The target was the acyl carrier protein from Nocardiopsis.

Target sequence: MESSGAEIAQTTHDEELIKRIAGILAGFTTESDVEITASTGLFDDLGLDSTNILEMLVEIEAEMGLEFDTEELEHGHFETVASLAGFISALQAE

Starting minibinder sequence: QKYKKYSYTEEDKAEIKRLIRKFIKEFRKERERKIEEIAEEAGSDGDREEYEREVRKFLNEFLLDELLKKLAEIKKEIRRRRRQQ

Modelled complex:
Amino acid sequence: MESSGAEIAQTTHDEELIKRIAGILAGFTTESDVEITASTGLFDDLGLDSTNILEMLVEIEAEMGLEFDTEELEHGHFETVASLAGFISALQAE
Amino acid sequence: QKYKKYSYTEEDKAEIKRLIRKFIKEFRKERERKIEEIAEEAGSDGDREEYEREVRKFLNEFLLDELLKKLAEIKKEIRRRRRQQ
């Protein structure tokens, strides 16, 4: 079953967002040869702690021109790169 | 329609980063001290290294909410300062 063109374009946007997030995360991990993908766990796989998450959020806001509503952020949003990308994608939708 | 309306200036972004990094530096020192104190008080009864790992995991998850609140406080203060200038 072939997907519609709109579905493919949406998937490409999410993949680009994941790449941008992964690039930012590379600056916070001590594991220099770990490949960061959508399923990568921020805590379990990259070994980040809560302070790294805070630094990451500030960097993402600066790079992407976003302002997170931190009251809406929950631990589940930081389980994987995909979870975070999903939250950011929802913020960018109008 | 909601969209991002309050993009911080480059100066504000730099100040937020500076304040957050300063806070994180002090927070990490205090967190490590606290973990060591808790593990020391409990370590005589078991595997201290495993206990420290469990305490660190719990605190890491618990403290994220507190750190997010701190970030919100810093952003609010920066906005307040700019409005008063």

Every structure and binding outcome here was a prediction based on a modeled interface, and none was measured.

The first design made F27V and L67M in the starting binder, which served as the working design. The takeaway was that predicted binding held steady. V27 still lay against target T51, while M67 kept the leucine's contacts with target S50 and L54 but not T51. Elsewhere, binder N60 lost a hydrogen bond to target S50 and binder D65 gained one to target H75. Neither change was kept.

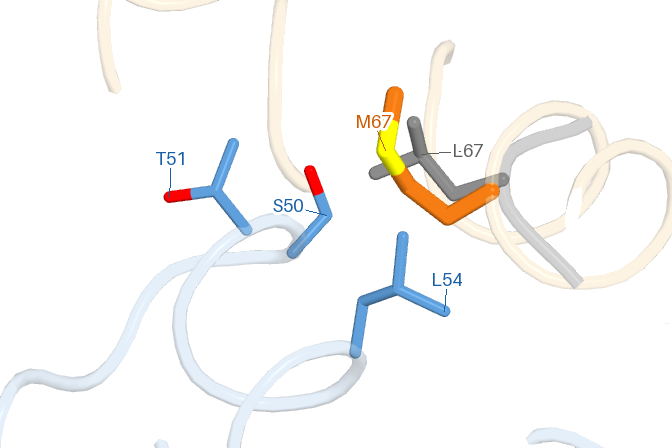
L67M with target S50, T51 and L54, showing the old side chain in gray, the new one in orange and the target residues in blue. The close-ups each come from a single predicted structure, whose polar contacts are dashed; the description keeps to bonds found in a majority of the models.

In the model, K4M with Y8G appeared to leave the binder no better or worse at binding. Binder position 4 had no steady contact before or after. Glycine removed the hydrogen bond and packing between the binder's loop residue Y8 and target E67, which suggested that these contacts were dispensable. The working design stayed as it was.

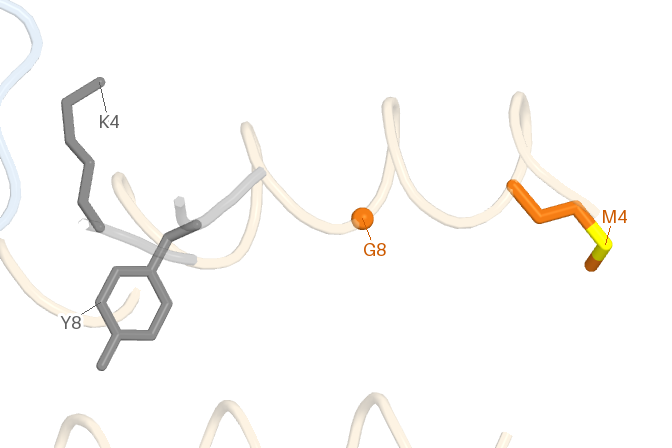
Y8G and K4M, with the old binder laid onto the new pose and no target residue near enough to draw.

Following R28K and E61R, predicted affinity was maintained at the level of the working design. In the binder's first helix, K28 still touched target T51 but lacked the arginine's hydrogen bond to it and salt bridge to target E55. In the second helix, binder E61 had only grazed target H75, whereas R61 bonded to it through the backbone, met target F43 and paired with target D44. Gains and losses may have canceled, and the changes were dropped.

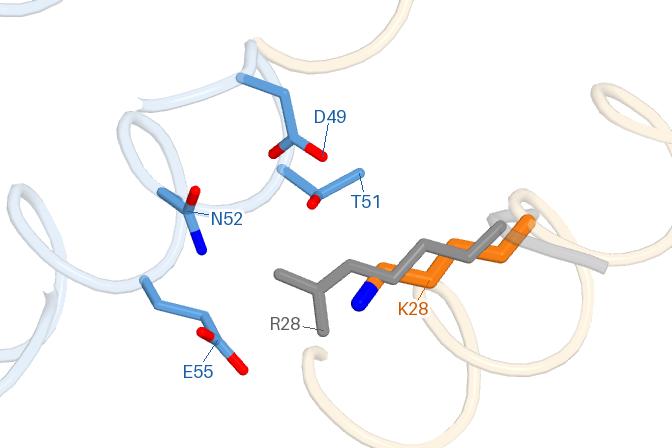
R28K with target D49, T51, N52 and E55.

For the binder carrying L68K and R79N, both in the second helix, modeled association was disfavored relative to the working design. K68 kept the leucine's contact with target L73 and added a hydrogen bond to its backbone, while N79 lost the salt bridge to target E67. Losing that charge pair on an acidic target may have mattered, but the changes were not tested separately. Neither was kept.

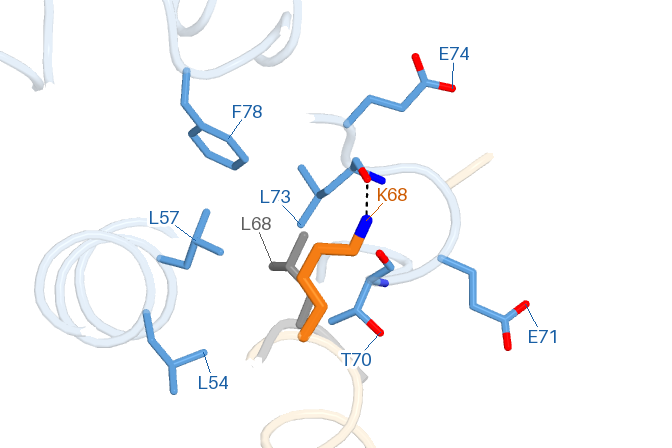
L68K with target L54, L57, T70, L73 and F78.

The takeaway for Y3D with Y8H was that predicted binding held steady. Y3, in the binder's short strand, had rested on target E94, and Y8 had bonded to target E67. Neither replacement found a lasting partner, so these tyrosines seemed to contribute little. The working design was unchanged.

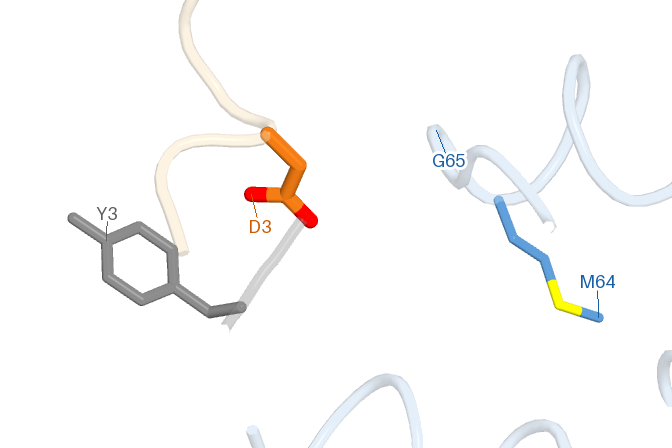
Y3D with target M64 and G65, the old binder laid onto the new pose.

In the model, K2I, R28I and L67V appeared to leave the binder far worse at binding. Binder K2 had been marginal, but R28 had engaged target T51 and E55, and L67 had covered target S50, T51 and L54. The new binder could not be placed reliably, so there were no new contacts to compare. Isoleucine and valine branch at the beta carbon, which tends to suit helices less well and was a possible cause at positions 28 and 67. All three changes were discarded.

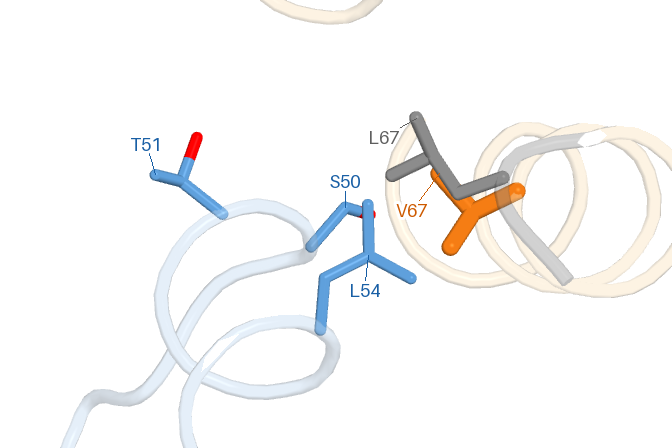
L67V with target S50, T51 and L54.

Following L67Y and L68W, predicted affinity decreased relative to the working design. Y67 kept target S50 and L54 but lost T51, and W68 spread beyond target L73 to L54, L57, T70 and F78. Contacts also shifted farther away, with binder Y8 leaving target E67 and binder Y6 bonding to target G65. Two large neighboring rings may have disturbed the fit despite covering more hydrophobic surface. They were not kept.

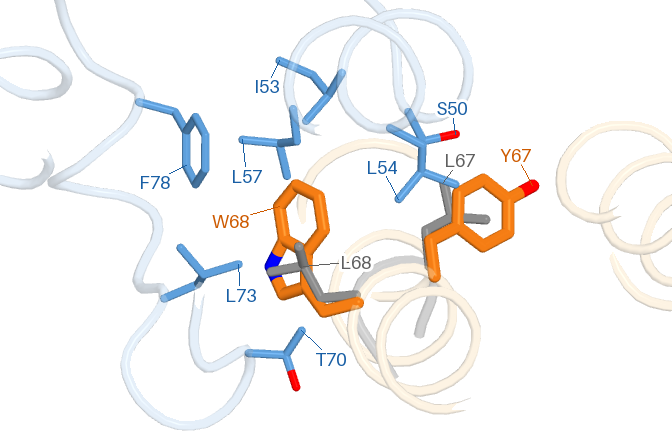
L68W and L67Y with target S50, L54, L57, T70, L73 and F78.

For the binder carrying L67H and L68R, modeled association was on par with the working design. H67 held target S50 and L54 without T51, and R68 lay against target T70 and bonded to the backbone of target L73. Binder I24 lost some packing, while binder K4 gained a backbone bond to target E67. Both leucine sites could evidently accept certain polar residues, but the leucines were retained.

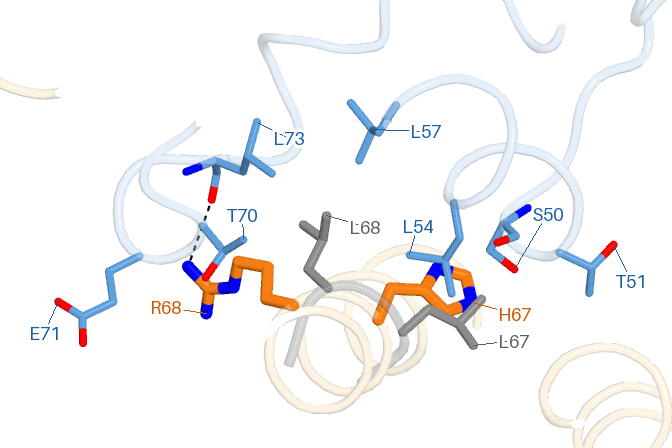
L67H and L68R with target S50, T51, L54, T70 and L73.

For K17R with I20V, both in the first helix, the takeaway was that predicted binding held steady. R17 preserved the salt bridge to target E59 but gave up the lysine's packing on target V58. The shorter V20 only brushed target L54 and V58, where isoleucine had sat firmly. Slightly looser packing here appeared tolerable, and neither change was carried forward.

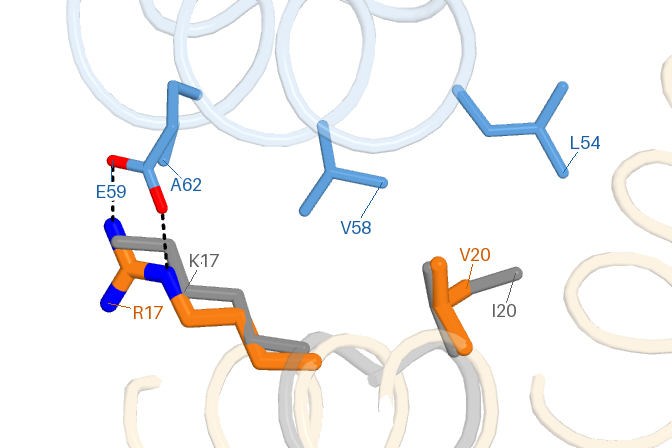
K17R and I20V with target L54, V58, E59 and A62.

In the model, Y8F, I24L and E61L appeared to leave the binder better at binding. F8 stayed against target E67 without the tyrosine's hydrogen bond, and L24 touched target T51, L54 and E55 just as isoleucine had. The backbone of L61 bonded to target H75, which the glutamate had scarcely reached, and binder D65 bonded to it too. Removing a negative charge facing an acidic protein may have helped, as may leucine's preference for helices, though E61R had removed the same charge in a design with no net gain. No change could be credited alone, and all three entered the working design.

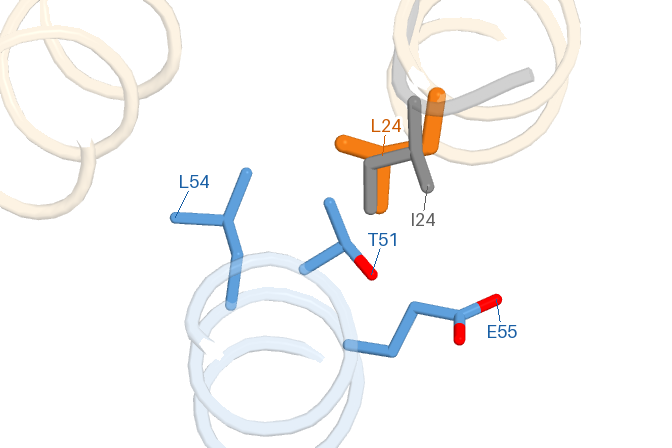
I24L with target T51, L54 and E55.

Following L67I and K75M, predicted affinity decreased sharply from that of the new working design. Binder L67 had sat on target S50, T51 and L54, and K75 had formed a salt bridge with target E61, but the altered binder had no dependable pose. The parallel with L67V suggested that position 67 tolerated beta branching poorly, although neither change was made alone. The pair was discarded.

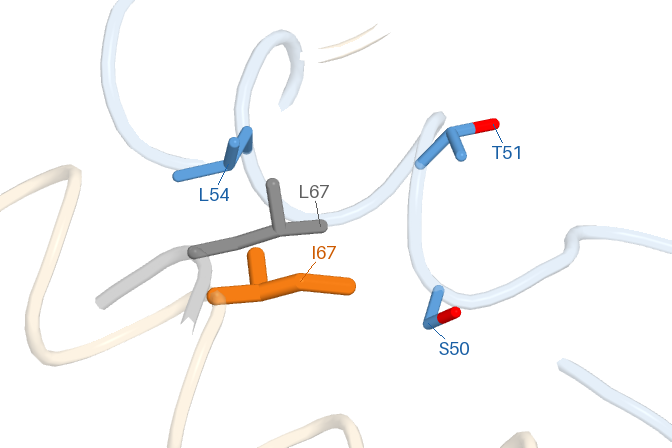
L67I with target S50, T51 and L54.

For the binder carrying K13E, L64V and K75E, modeled association was strongly disfavored relative to the working design. Binder K13 had skimmed target E61, A62 and G65, L64 had nestled against target S50, I53 and F78, and K75 had paired with target E61. No trustworthy arrangement emerged afterward. A shorter, beta-branched residue at the hydrophobic patch, two charge reversals near target acids, or both could have been responsible. None was kept.

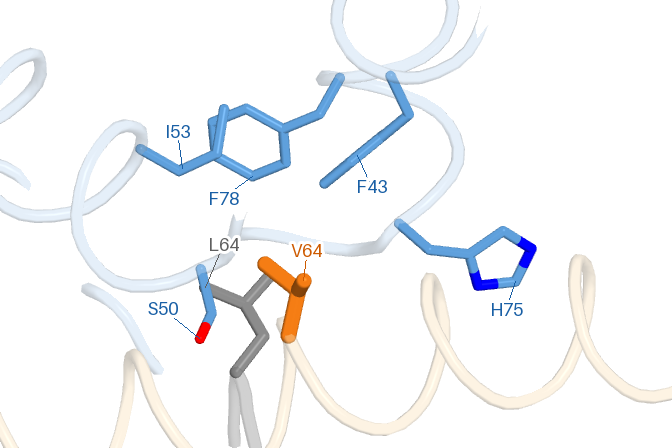
L64V with target F43, S50, I53, H75 and F78.

The takeaway for R28M with L63I was that predicted binding held steady. M28 exchanged the arginine's interactions with target T51 and E55 for packing on target S50, which binder position 63 only grazed with either side chain. Binder L24 and F27 lost contacts, while binder Y3 and K4 gained them with target L66 and E67. The strand may have compensated for the first helix, and the working design stood.

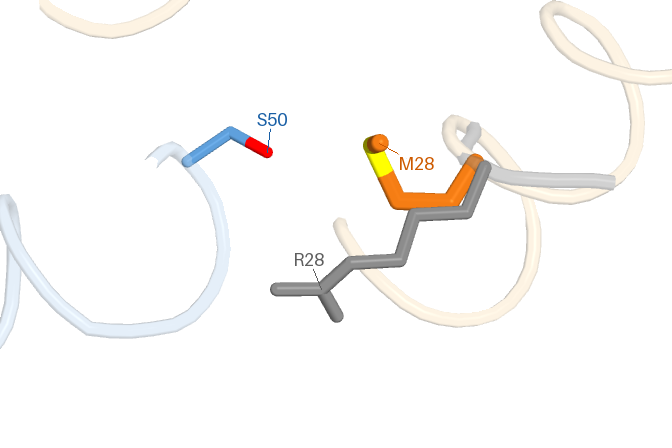
R28M with target S50, the old binder laid onto the new pose.

In the model, K5Y and I16W appeared to leave the binder far worse at binding. Strand position 5 had no steady contact either way, and W16, like the isoleucine, made only glancing contact around target V58. Binder I20 lost target L54, however, and binder L71 lost target V58. The bulky ring may have unsettled the two helices, but the contacts did not explain the size of the drop. Both changes were rejected.

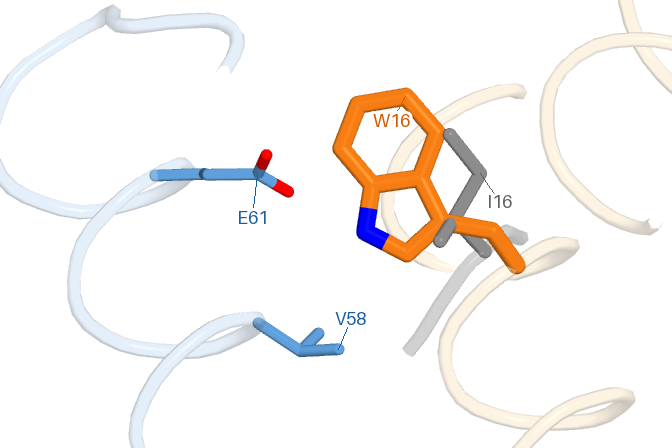
I16W with target V58 and E61.

Following K4F and L61F, predicted affinity was maintained relative to the working design. F4 reached target L66, L91 and Q92, where the lysine had lacked a regular partner. F61 leaned on target H75 in place of the earlier backbone hydrogen bond. The added aromatic contact brought no computed advantage and was not adopted.

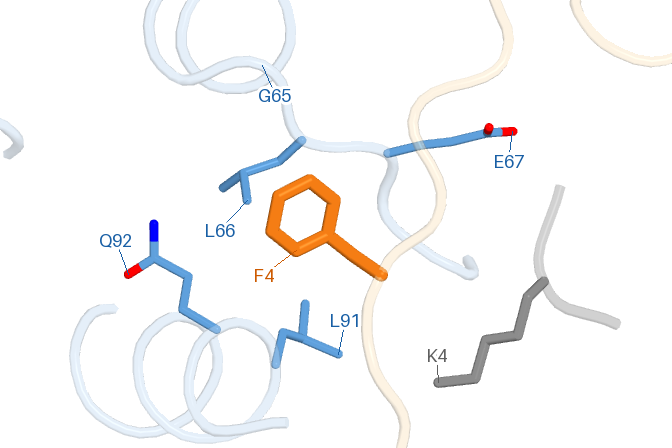
K4F with target L66, L91 and Q92, the old binder laid onto the new pose.

For the binder carrying K13R and K75E, modeled association was on par with the working design. R13 firmed up the lysine's faint contacts with target E61, A62 and G65 and bonded to the backbone of target L66. E75 replaced the salt bridge to target E61 with a close approach of like charges. The effects may have offset each other, or both may have been small. Neither change was kept.

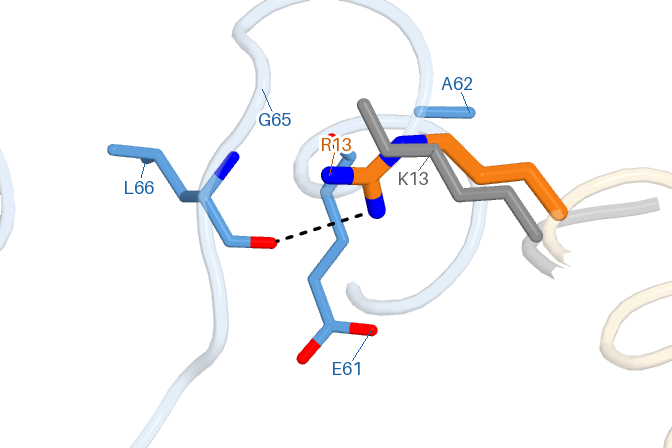
K13R with target E61, A62, G65 and L66.

For L61I with K75E, the takeaway was that predicted binding held steady. I61 retained the backbone bond to target H75 and added packing there, while E75 lost the salt bridge and sat near the like charges of target E61 and E67. Binder Y6 gained contacts with target E61, A62 and L66. Tolerance of K75E in two designs pointed toward K13E, L64V or the combination as the cause of the earlier steep loss. The working design remained in place.

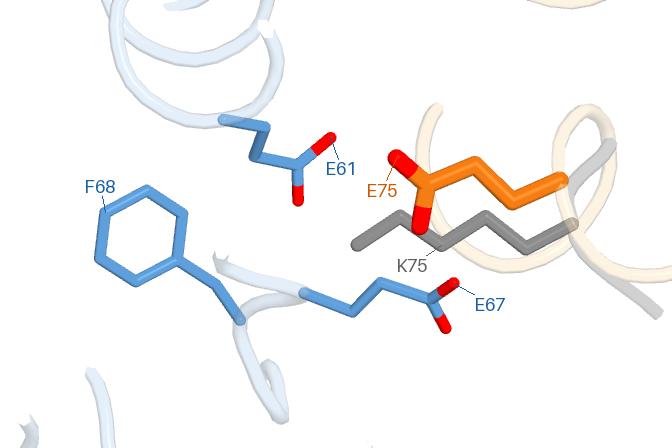
K75E with target E61, E67 and F68.

In the model, K13H and K17R appeared to leave the binder better at binding. Where K13 had made only light contact, H13 hydrogen-bonded to target E59 and rested on target A62. R17 kept the salt bridge to target E59 but released target V58, which binder I16 picked up. The bonds from binder L61 and D65 to target H75 were lost. Engaging one glutamate from successive helical turns may have been the benefit. K17R had brought no gain alongside I20V, but that did not isolate the histidine's role. Both changes joined the working design.

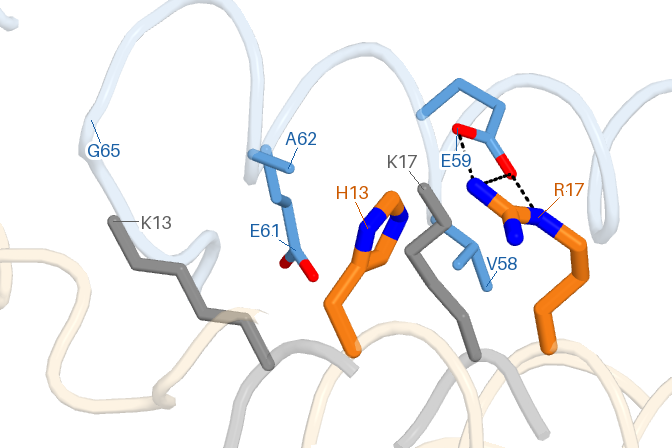
K13H and K17R with target V58, E59, E61, A62 and G65.

Following N60D and L64F in the second helix, predicted affinity increased over the working design. D60 kept the asparagine's hydrogen bonds to target S50 and added packing and a bond from its own backbone, despite lying near the like charge of target D49. F64 gave up the leucine's contacts with target S50 and I53, kept H75 and F78, and gained E74. Binder K2 also engaged target D69, E72 and L91. A closer fit at the serine and a ring among the target's aromatic residues may together have outweighed the repulsion. Both changes were kept.

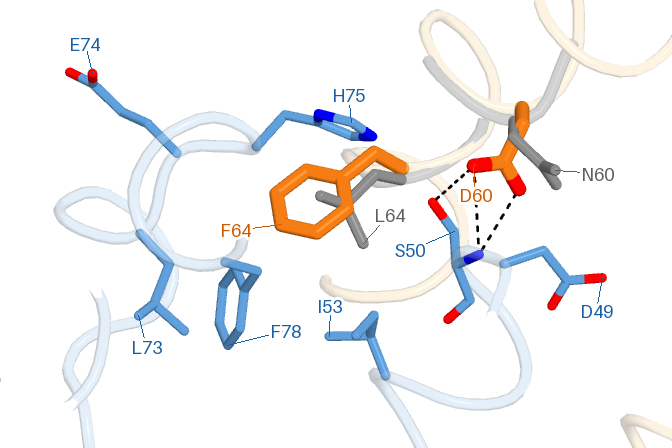
N60D and L64F with target D49, S50, I53, E74, H75 and F78.

That design was the best overall, carrying Y8F, K13H, K17R, I24L, N60D, E61L and L64F. It was predicted to bind far better than the starting binder, and its interface was modeled with confidence.

Final sequence: QKYKKYSFTEEDHAEIRRLIRKFLKEFRKERERKIEEIAEEAGSDGDREEYEREVRKFLDLFLFDELLKKLAEIKKEIRRRRRQQ

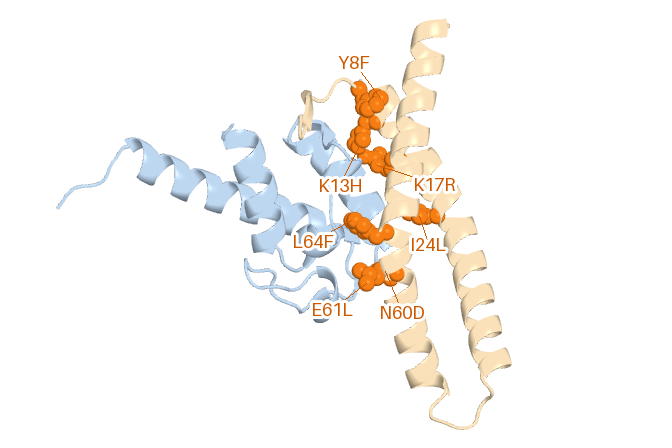
The whole final complex, with the target in pale blue, the binder in pale orange and the side chains that differ from the start as orange spheres.

Overall, the predictions favored a hydrophobic center with polar partners for the acidic residues around it. Aliphatic side chains at binder positions 16, 20, 24, 67 and 71 covered target T51, L54 and V58. Beside them, binder L61, F64 and L68 met the target stretch from T70 to F78, and a short hydrogen-bonding residue at binder position 60 held target S50. At the rim, the favored arrangement put binder H13 and R17 on target E59, with basic residues at binder positions 28, 31, 75 and 79 facing target E55, D49, E61 and E67. The charges at 28 and 75 were replaceable in some designs. The binder's N-terminal segment made backbone bonds along target G65 to D69 and accepted varied side chains at positions 3, 4 and 8.

The predictions disfavored designs with beta-branched residues at binder position 64 or 67, tryptophan at 16, large rings at both 67 and 68, or lysine at 68 combined with loss of R79. Each of these came from changes made in combination, so they marked risks rather than isolated causes. Extra contact alone did not reliably improve predicted binding, and the favored designs kept the central aliphatic packing while refining the fit around target S50, E59 and H75.